Antibody Fv variants against nucleoid-associated protein KTR9_0362

The target was nucleoid-associated protein KTR9_0362 from Actinomycetes.

Target sequence: MAGLLAQAQQMQEKLLSAQNEIAATEVVGSAGNGLVTVTGNGTGEVTAVTIDPKVVDPDDVETLQDLLLGALADLSEKREQLASEKMGPLAGGLGGGLPGLGG

Starting Fv, numbered sequentially along each chain: VH: EVQLVQSGAEVKKPGESLKISCKGSGYRFNIERIGWVRQMPGKGLEWMGIINTKKDETRYSPSFQGQVTISADKSISTAYLQWSSLKASDTAMYYCARLLRLRGSYPFWGQGTLVTVSS VL: DIVMTQSPDSLAVSLGERATINCKSSQSLYDSDYNINLLAWYQQKPGQPPKLLIYWASTRASGVPDRFSGSGSGTDFTLTISSLQAEDVAVYYCQQGYSGPLTFGQGTKVEIK

This is the structural model for those sequences.
Amino acid sequence: MAGLLAQAQQMQEKLLSAQNEIAATEVVGSAGNGLVTVTGNGTGEVTAVTIDPKVVDPDDVETLQDLLLGALADLSEKREQLASEKMGPLAGGLGGGLPGLGG
Amino acid sequence: EVQLVQSGAEVKKPGESLKISCKGSGYRFNIERIGWVRQMPGKGLEWMGIINTKKDETRYSPSFQGQVTISADKSISTAYLQWSSLKASDTAMYYCARLLRLRGSYPFWGQGTLVTVSS
Amino acid sequence: DIVMTQSPDSLAVSLGERATINCKSSQSLYDSDYNINLLAWYQQKPGQPPKLLIYWASTRASGVPDRFSGSGSGTDFTLTISSLQAEDVAVYYCQQGYSGPLTFGQGTKVEIK
């Protein structure tokens, strides 16, 4: 009984540590070789956008839109990679689930 | 959605005139730089020319200079390609496309207008 | 005028295999102010208008599958289809956007072997 509780507490601490690490990590998505960048944390919050003035053109809004979509997609991909790297080892342990959670 | 809609297919005789159209539609669409591209049956893409309606400028490929007229009416978001006297060798598919200045390329194309010129 | 030359004129590739198309321009397409190469790739299927795949030599247009990639700079450019699919049977064109008149390569027909 006490041994199972200690194991559950250790697993919970590792999960919280991984989640906090993900949330604290800055991730940058980019497009057009850096002409547009989008910065966020590992939980998906977007905190900054940079746009090179050279791609701000009222006669070609579509290219800026495409670069923004690309930067956001790149951010999302890098965020998924971060989560996989931090949660992958824990998911292997969690493959049996937390005691009592079933799964 | 940004669209370029071209006028319908044409069957003409040599010597007749023709004006085909390319109408832009969609949220915040503009026709500032519309190019025309010919594709002869079974052949590649040939750049004919481009109109820049903001600068009121038209440029032609040397092969098409004096052979066609490119024009536009901004009030109805429409570009035109015009022949004063068609030849049998003008039989082809004609595309309009919108140039994006920063890309130097054509991400938006009309569906094409087939022009057939025969006796 | 900038002359665009593609090679090969046609190629046959087995499903799932790599297809490689080359494009050479008669002068450099590099714009130092933007640090980009003004080279585009298009796909055209029978009875359809061309579809933009790649711009700035290596930037995929929105909605284009990851198997399409562009590379190269200056005067030498490559379109690669990493794993050919049945729907990729088409004619492919390069196009320079550096200087008017904007010109196309002669096209490369890609077929299933």
């Amino acid at each position: 009984m006490a041994g199972l509780l200690a194991q559950a507490q250790q697993m919970q601490e590792k999960l919280l540590s991984a989640q906090n690490e993900i949330a604290a990590t800055e991730v940058v998505g980019s497009a057009g070789n850096g002409l547009v960048t989008v910065t966020g944390n590992g939980t998906g919050e977007v905190t900054a956008v940079t746009i090179d003035p050279k791609v701000v053109d009222p006669d070609d809004v579509e290219t800026l839109q495409d670069l923004l979509l690309g930067a956001l997609a790149d951010l999302s991909e890098k965020r998924e990679q971060l989560a996989s790297e931090k949660m992958g080892p824990l998911a292997g342990g969690l493959g049996g689930g937390l005691p009592g959670l079933g799964g | 959605e940004v669209q370029l809609v071209q006028s319908g297919a044409e069957v003409k005789k040599p010597g007749e005139s023709l004006k085909i159209s390319c109408k832009g539609s969609g949220y915040r669409f503009n026709i500032e730089r519309i190019g025309w591209v010919r594709q002869m049956p079974g052949k590649g893409l040939e750049w004919m020319g481009i109109i820049n309606t903001k600068k009121d400028e038209t440029r032609y490929s040397p092969s098409f200079q004096g052979q066609v007229t490119i024009s536009a009416d901004k009030s109805i978001s429409t570009a035109y390609l015009q022949w004063s006297s068609l030849k049998a060798s003008d039989t082809a598919m004609y595309y309009c496309a919108r140039l994006l200045r920063l890309r130097g390329s054509y991400p938006f194309w009309g569906q094409g207008t087939l022009v057939t010129v025969s006796s | 005028d900038i002359v665009m030359t593609q090679s090969p004129d046609s190629l046959a590739v087995s499903l799932g295999e790599r297809a490689t198309i080359n494009c050479k321009s008669s002068q450099s397409l590099y714009d130092s102010d933007y640090n980009i190469n003004l080279l585009a790739w298009y796909q055209q299927k029978p009875g359809q208008p061309p579809k933009l795949l790649i711009y700035w030599a290596s930037t995929r247009a929105s909605g284009v599958p990851d198997r399409f990639s562009g590379s190269g700079s200056g005067t030498d450019f490559t379109l690669t289809i990493s794993s050919l699919q049945a729907e990729d049977v088409a004619v492919y064109y390069c196009q320079q956007g550096y200087s008017g008149p904007l010109t196309f390569g002669q096209g490369t027909k890609v077929e299933i072997k």

All structures and outcomes here were predicted rather than measured, so real binding may differ.

1. The first candidate was heavy-chain Arg101→Lys, in CDR-H3. The arginine formed a salt bridge with target Asp57 and a backbone hydrogen bond to Asp60. In terms of predicted binding, the substitution made the binder superior to the starting design, and it became the reference. Lysine kept both interactions and the positive charge that suits this acidic loop, so the contacts did not explain the gain.

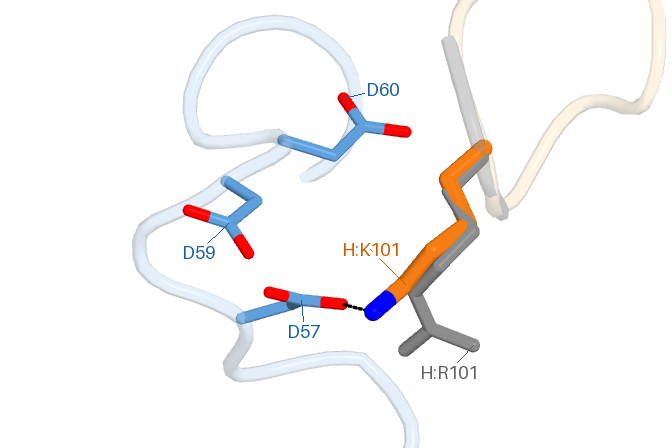
Heavy-chain Arg101→Lys, with the old side chain in gray, the new one in orange and target Asp57, Asp59 and Asp60 in blue. Only one of the repeated predictions is pictured each time, with dashes for its possible hydrogen bonds; some don't hold up in repeat predictions, and the text doesn't count them.

2. Heavy-chain Leu100→Arg replaced a CDR-H3 residue that rested against target Asp60 and Glu62. The variant's computed affinity was lower than that of the reference. It could not be placed reliably on the target. Arginine looked like a match for those acids, but leucine's compact shape may have mattered more than charge.

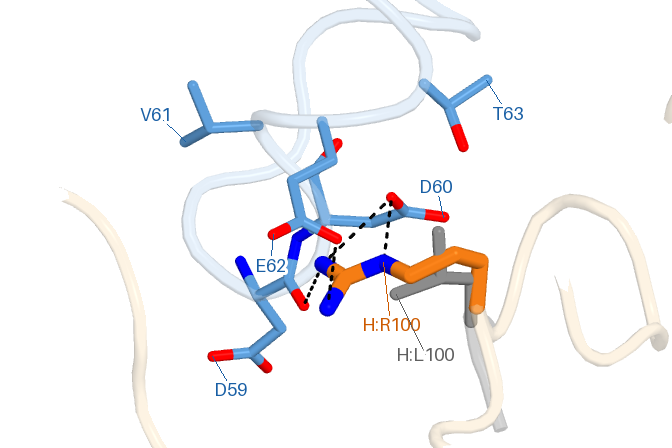
Heavy-chain Leu100→Arg beside target Asp60, Glu62 and Thr63.

3. This candidate combined heavy-chain Arg103→Lys with light-chain Tyr34→Glu. The arginine, in CDR-H3, hydrogen-bonded to target Thr63 and lay against Thr63 and Asp66, while the CDR-L1 tyrosine leaned on target Lys54. The modelled grip was looser than before. No dependable binding geometry emerged. Losing the aromatic ring and adding an acid near an acidic surface could have hurt, but neither substitution was isolated.

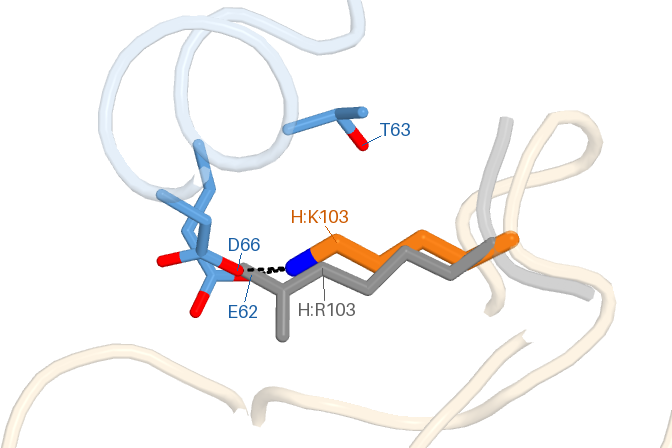
Heavy-chain Arg103→Lys near target Glu62, Thr63 and Asp66.

4. Heavy-chain Leu102→Pro changed a CDR-H3 residue that nestled against target Val55, Asp57, Asp60 and Thr63, with a backbone hydrogen bond to Asp60. Basically, it pushed predicted binding sharply downward. The arrangement of the complex became uncertain. Proline lacks leucine's reach, restricts the backbone and has no amide hydrogen to donate, any of which could have disrupted this spot.

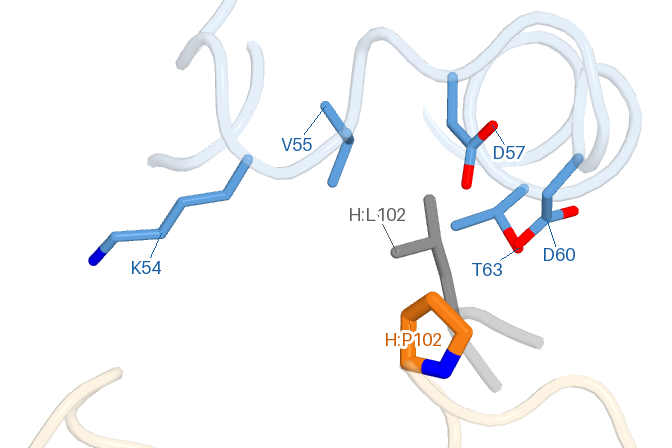
Heavy-chain Leu102→Pro among target Val55, Asp57, Asp60 and Thr63.

5. Heavy-chain Glu32→Gly removed a CDR-H1 acid that sat near the like-charged target Asp59. Expected affinity after the substitution was reduced, and no trustworthy complex was obtained. Relieving repulsion should have helped, so the contacts offered no explanation. Glycine may have made the loop too flexible.

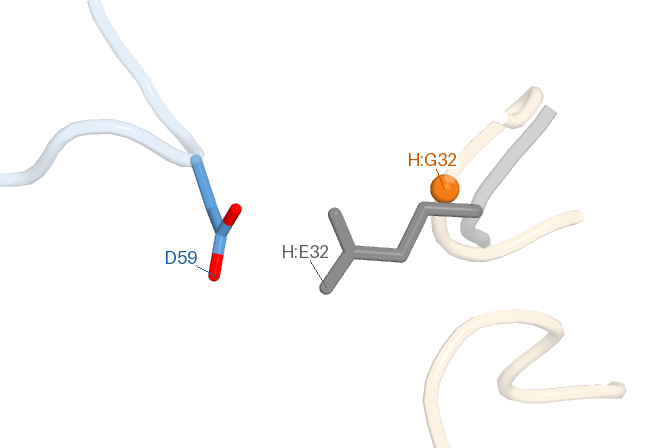
Heavy-chain Glu32→Gly near target Asp59.

6. Light-chain Thr59→Ser trimmed a methyl group from a CDR-L2 residue that only grazed target Gly32 and Leu67. The prediction for this pairing was unfavorable, with the binder's position left unresolved. Such faint contacts hardly accounted for that, though threonine's branched side chain may have steadied the loop.

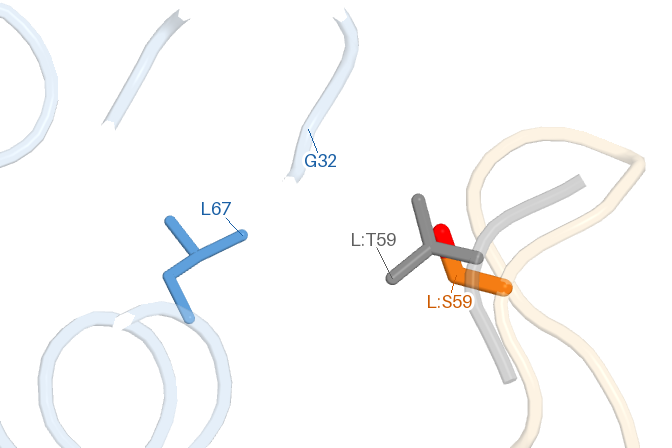
Light-chain Thr59→Ser near target Gly32 and Leu67.

7. Heavy-chain Leu102→Ala shortened the leucine lying against target Val55, Asp57, Asp60 and Thr63. In terms of modelled binding, this made the binder far inferior to the reference. Again the complex was poorly defined. Alanine can still donate a backbone hydrogen bond, so this result and the proline one together suggested that leucine's nonpolar bulk was needed.

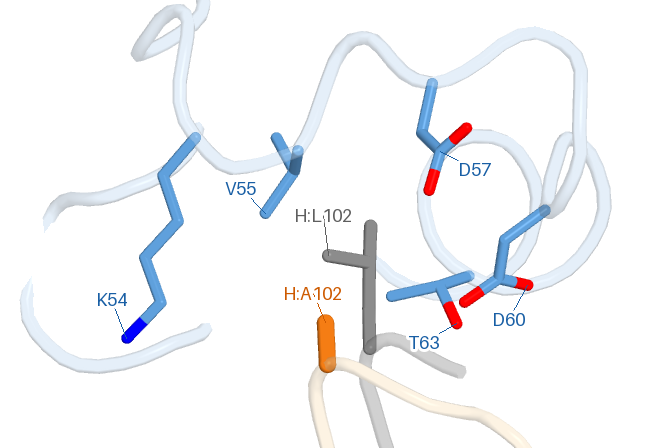
Heavy-chain Leu102→Ala among target Val55, Asp57, Asp60 and Thr63.

8. Heavy-chain Leu100→Met came with light-chain Tyr55→Arg. The leucine touched target Asp60 and Glu62, and the framework tyrosine lay against target Asp66 and hydrogen-bonded to it. The variant's predicted affinity was much lower than that of the reference. It had no reliable placement. Both substitutions traded a shaped side chain for a more flexible one, which may have cost fit, but their shares could not be separated.

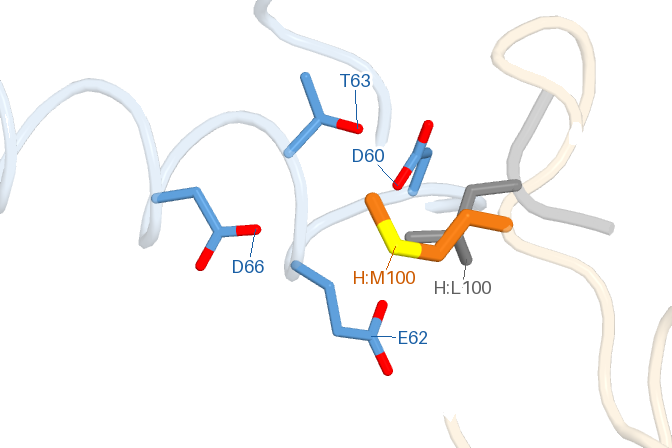
Heavy-chain Leu100→Met beside target Asp60, Glu62, Thr63 and Asp66.

9. Heavy-chain Lys101→Gly removed the side chain from a residue that paired with target Asp57 and bonded through its backbone to Asp60. The computed grip was looser than before. How this variant would sit remained unclear. Glycine cannot form a salt bridge and probably also slackened CDR-H3.

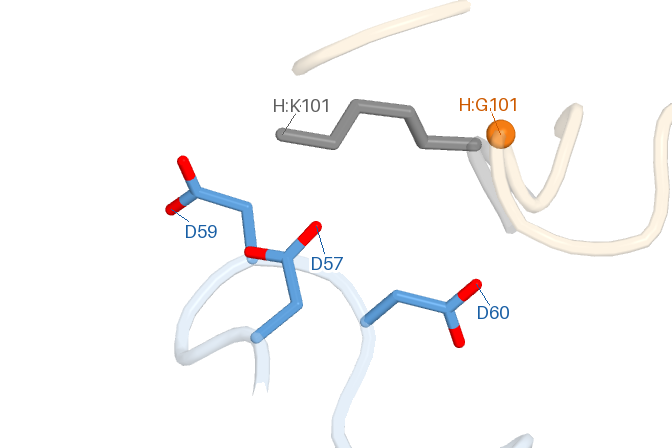
Heavy-chain Lys101→Gly near target Asp57, Asp59 and Asp60.

10. Heavy-chain Arg103→Met replaced the arginine that hydrogen-bonded to target Thr63 and rested on Thr63 and Asp66. Basically, it pushed expected binding upward, and this candidate became the reference. Methionine covered the same helical residues and bonded to Thr63 through the backbone. Heavy-chain Lys101 gained a salt bridge with target Asp59, and light-chain Tyr55 reached target Leu67, while heavy-chain Leu100 and Phe108 lost contact with target Asp60 and Glu62, respectively. A long side chain without a charge apparently suited this spot.

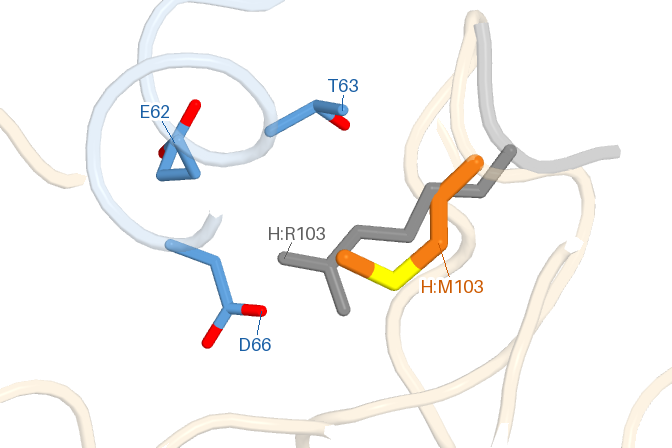
Heavy-chain Arg103→Met near target Glu62, Thr63 and Asp66.

11. Heavy-chain Gly104→Lys was paired with light-chain Ala61→Arg. The CDR-H3 glycine had no consistent target contact, and the CDR-L2 alanine just brushed target Asp66. Predicted affinity improved, and both were carried into the reference. Neither new residue added a firm contact, and heavy-chain Met103 lost touch with target Asp66. Longer-range attraction to the acidic target was a possible reason, but the direct contacts did not supply one.

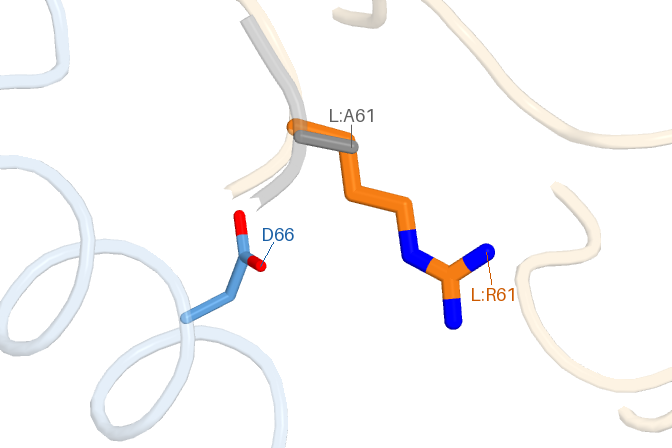
Light-chain Ala61→Arg near target Asp66.

12. This candidate carried heavy-chain Glu32→Asn in CDR-H1, light-chain Ile36→Phe in CDR-L1 and light-chain Gly100→Thr in CDR-L3. None of the old residues steadily touched the target in the reference. The combination was computed to be favorable and became the new reference. Of the new residues, only the phenylalanine engaged, settling against target Leu35 and Lys54. Light-chain Tyr34 gained a backbone hydrogen bond to target Lys54, and heavy-chain Met103 regained target Asp66, though light-chain Tyr55 left target Leu67. Extra nonpolar contact plausibly helped, but no single substitution could be credited.

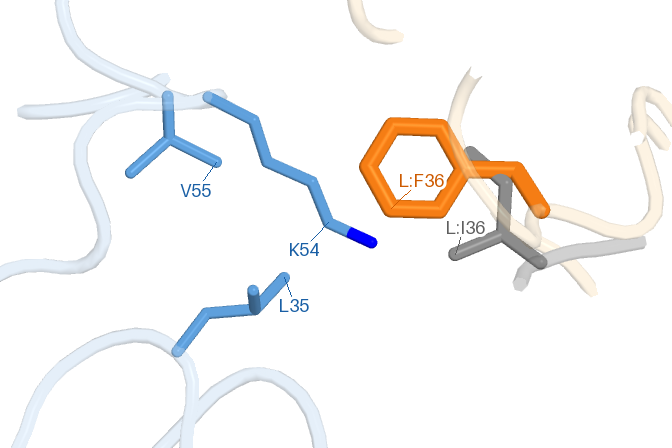
Light-chain Ile36→Phe beside target Leu35, Lys54 and Val55.

13. Heavy-chain Leu100→Arg was tried with light-chain Arg61→His. The leucine now rested on target Glu62, and the light-chain arginine skimmed target Asp66. In terms of predicted binding, the pair made the binder inferior to the reference. The new arginine formed salt bridges with target Asp60 and Glu62, and the histidine met Asp66, but heavy-chain Phe108 lost its contact with Glu62. As in candidate 2, arginine may have fitted poorly despite its charge, although the histidine could also have contributed.

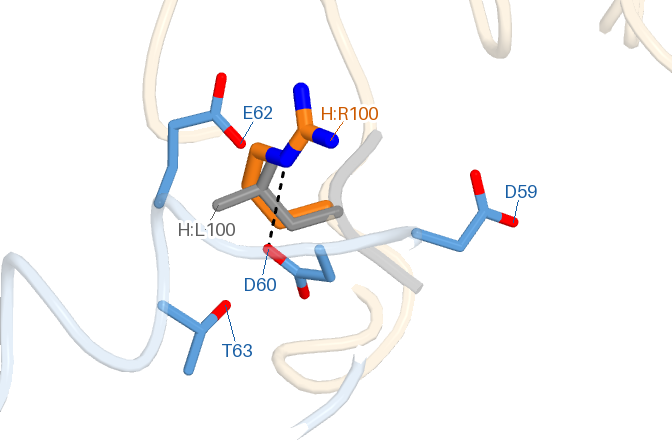
Heavy-chain Leu100→Arg beside target Asp59, Asp60, Glu62 and Thr63.

14. Heavy-chain Leu100→Asp and Leu102→Tyr were combined with light-chain Ser58→Gly. Leu100 touched target Glu62, Leu102 lay on target Val55, Asp60 and Thr63 with its backbone bond to Asp60, and the CDR-L2 serine hydrogen-bonded to target Asn33. The variant's modelled affinity was far lower than that of the reference. The aspartate bonded to target Thr63 but crowded the like charges of Asp60 and Glu62. The tyrosine covered leucine's site without the backbone bond, and the glycine lost Asn33. Other contacts shifted too, including a new salt bridge from heavy-chain Arg33 to target Asp60. Repulsion and lost hydrogen bonds probably outweighed such gains.

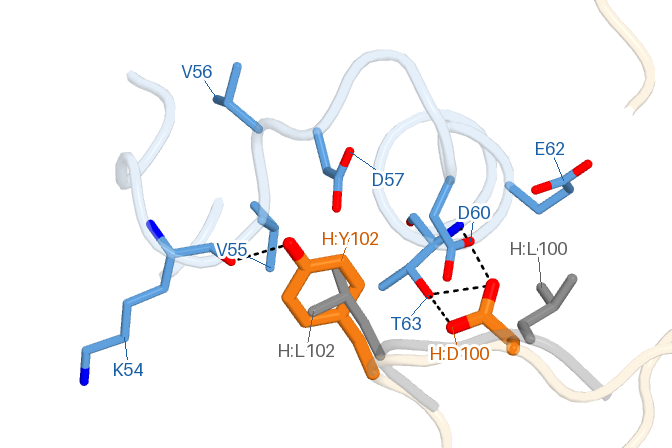
Heavy-chain Leu102→Tyr and Leu100→Asp among target Val55, Asp57, Asp60, Glu62 and Thr63.

15. Heavy-chain Lys101→Tyr came with heavy-chain Leu102→Asn. The lysine formed salt bridges with target Asp57 and Asp59 and a backbone bond to Asp60, while the leucine sat against target Val55, Asp60 and Thr63. The expected grip was looser than before. The tyrosine only grazed the acidic loop. The asparagine hydrogen-bonded to target Asp57 and Asp60 but gave up Val55, and light-chain Tyr34 no longer leaned on target Lys54. The new polar bonds seemingly could not replace the lost charge pairing and nonpolar contact.

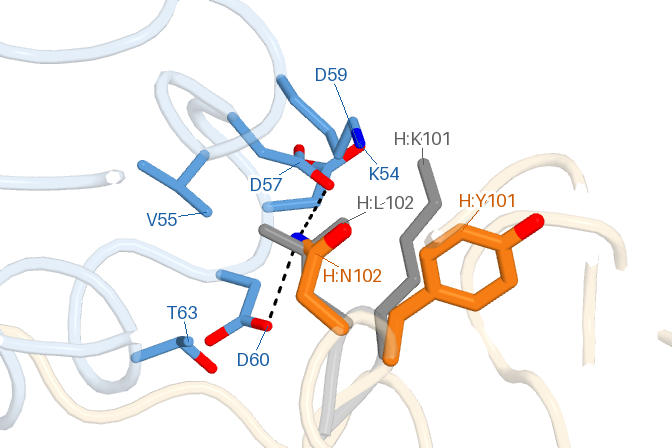
Heavy-chain Lys101→Tyr and Leu102→Asn near target Val55, Asp57, Asp59, Asp60 and Thr63.

16. This candidate joined heavy-chain Asn32→Glu and Lys101→Asp with light-chain Arg61→Ala. The asparagine had no steady contact, the lysine paired with target Asp57 and Asp59, and the arginine brushed target Asp66. Basically, the set pushed computed binding downward. The aspartate kept the backbone bond to target Asp60 but faced the like-charged Asp57. The glutamate and alanine lightly touched target Asp59 and Asp66, respectively. Each substitution made the binder more negative, likely a poor match for this acidic surface.

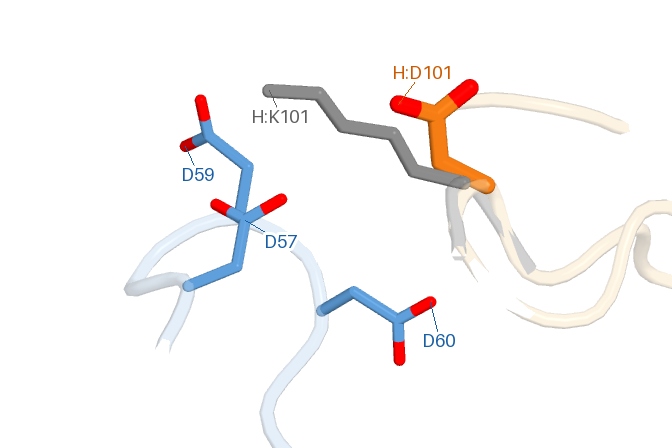
Heavy-chain Lys101→Asp near target Asp57, Asp59 and Asp60.

17. Heavy-chain Lys54→Arg altered a CDR-H2 residue that formed a salt bridge with target Asp59. Predicted affinity was essentially unchanged, and the reference was kept. Arginine lay against Asp59 without the salt bridge, suggesting that this particular bridge mattered little while a positive residue stayed nearby.

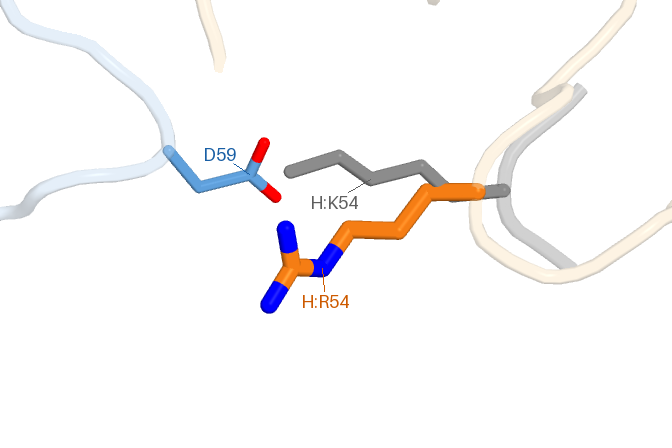
Heavy-chain Lys54→Arg beside target Asp59.

18. Light-chain Tyr55→Asn replaced the framework tyrosine that rested on target Asp66 and hydrogen-bonded to it. The modelled effect on binding was unfavorable. Asparagine made no steady contact, and light-chain Ser62 also lost its hydrogen bonds to target Asp66. Light-chain Arg61 gained a salt bridge there, and heavy-chain Arg33 bonded to the backbone of target Asp59, but these did not compensate. The tyrosine's ring and reach probably helped organize this part of the interface.

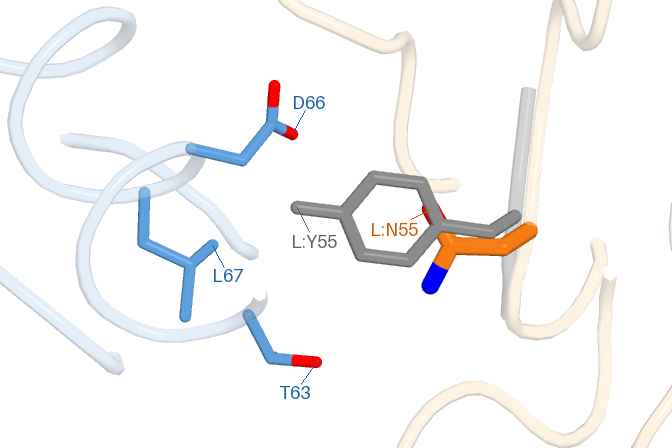
Light-chain Tyr55→Asn near target Thr63, Asp66 and Leu67.

The best design overall was candidate 12, with a confidently modelled interface and much better predicted binding than the start. It carried heavy-chain Glu32→Asn, Arg101→Lys, Arg103→Met and Gly104→Lys, plus light-chain Ile36→Phe, Ala61→Arg and Gly100→Thr.

Final sequence: VH: EVQLVQSGAEVKKPGESLKISCKGSGYRFNINRIGWVRQMPGKGLEWMGIINTKKDETRYSPSFQGQVTISADKSISTAYLQWSSLKASDTAMYYCARLLKLMKSYPFWGQGTLVTVSS VL: DIVMTQSPDSLAVSLGERATINCKSSQSLYDSDYNFNLLAWYQQKPGQPPKLLIYWASTRRSGVPDRFSGSGSGTDFTLTISSLQAEDVAVYYCQQGYSTPLTFGQGTKVEIK

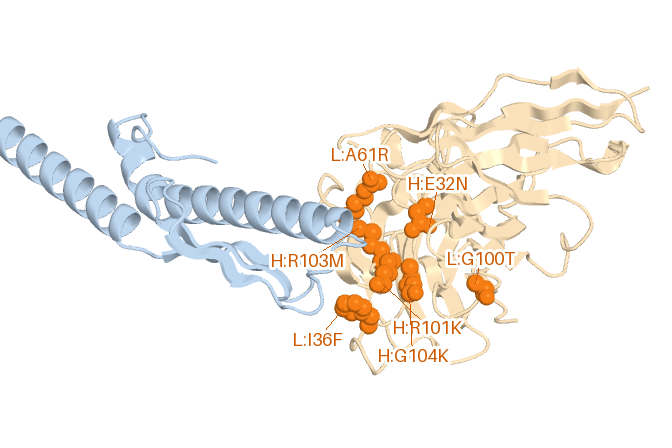
The final complex, with the target in pale blue, the binder in pale orange and side chains that differ from the start as orange spheres.

The predictions favored positive charge at particular sites, supported by well-fitting nonpolar side chains. On the heavy chain, that meant lysine at 101 for target Asp57 and Asp59, and lysine or arginine at 54 beside Asp59. It also meant leucine at 102 against target Val55, Asp60 and Thr63, leucine at 100 against Glu62, and methionine at 103 over Thr63 and Asp66. Heavy-chain Arg98 and Phe108 also engaged target Glu62 but were never varied.

On the light chain, the predictions favored tyrosine at 55 for target Asp66 and threonine at 59 beside target Gly32. The best design also placed light-chain Tyr34, Phe36 and the unvaried Trp56 across target Lys54, Leu35 and Leu67, though their individual contributions were not isolated.

The predictions argued against shrinking heavy-chain Leu102, putting glycine at heavy-chain 32 or 101, and adding acids opposite the target's Asp57 to Glu62 stretch. Positive charge was not welcome everywhere, either: arginine at heavy-chain 100 was disfavored, and the candidate in which it formed salt bridges still fell short.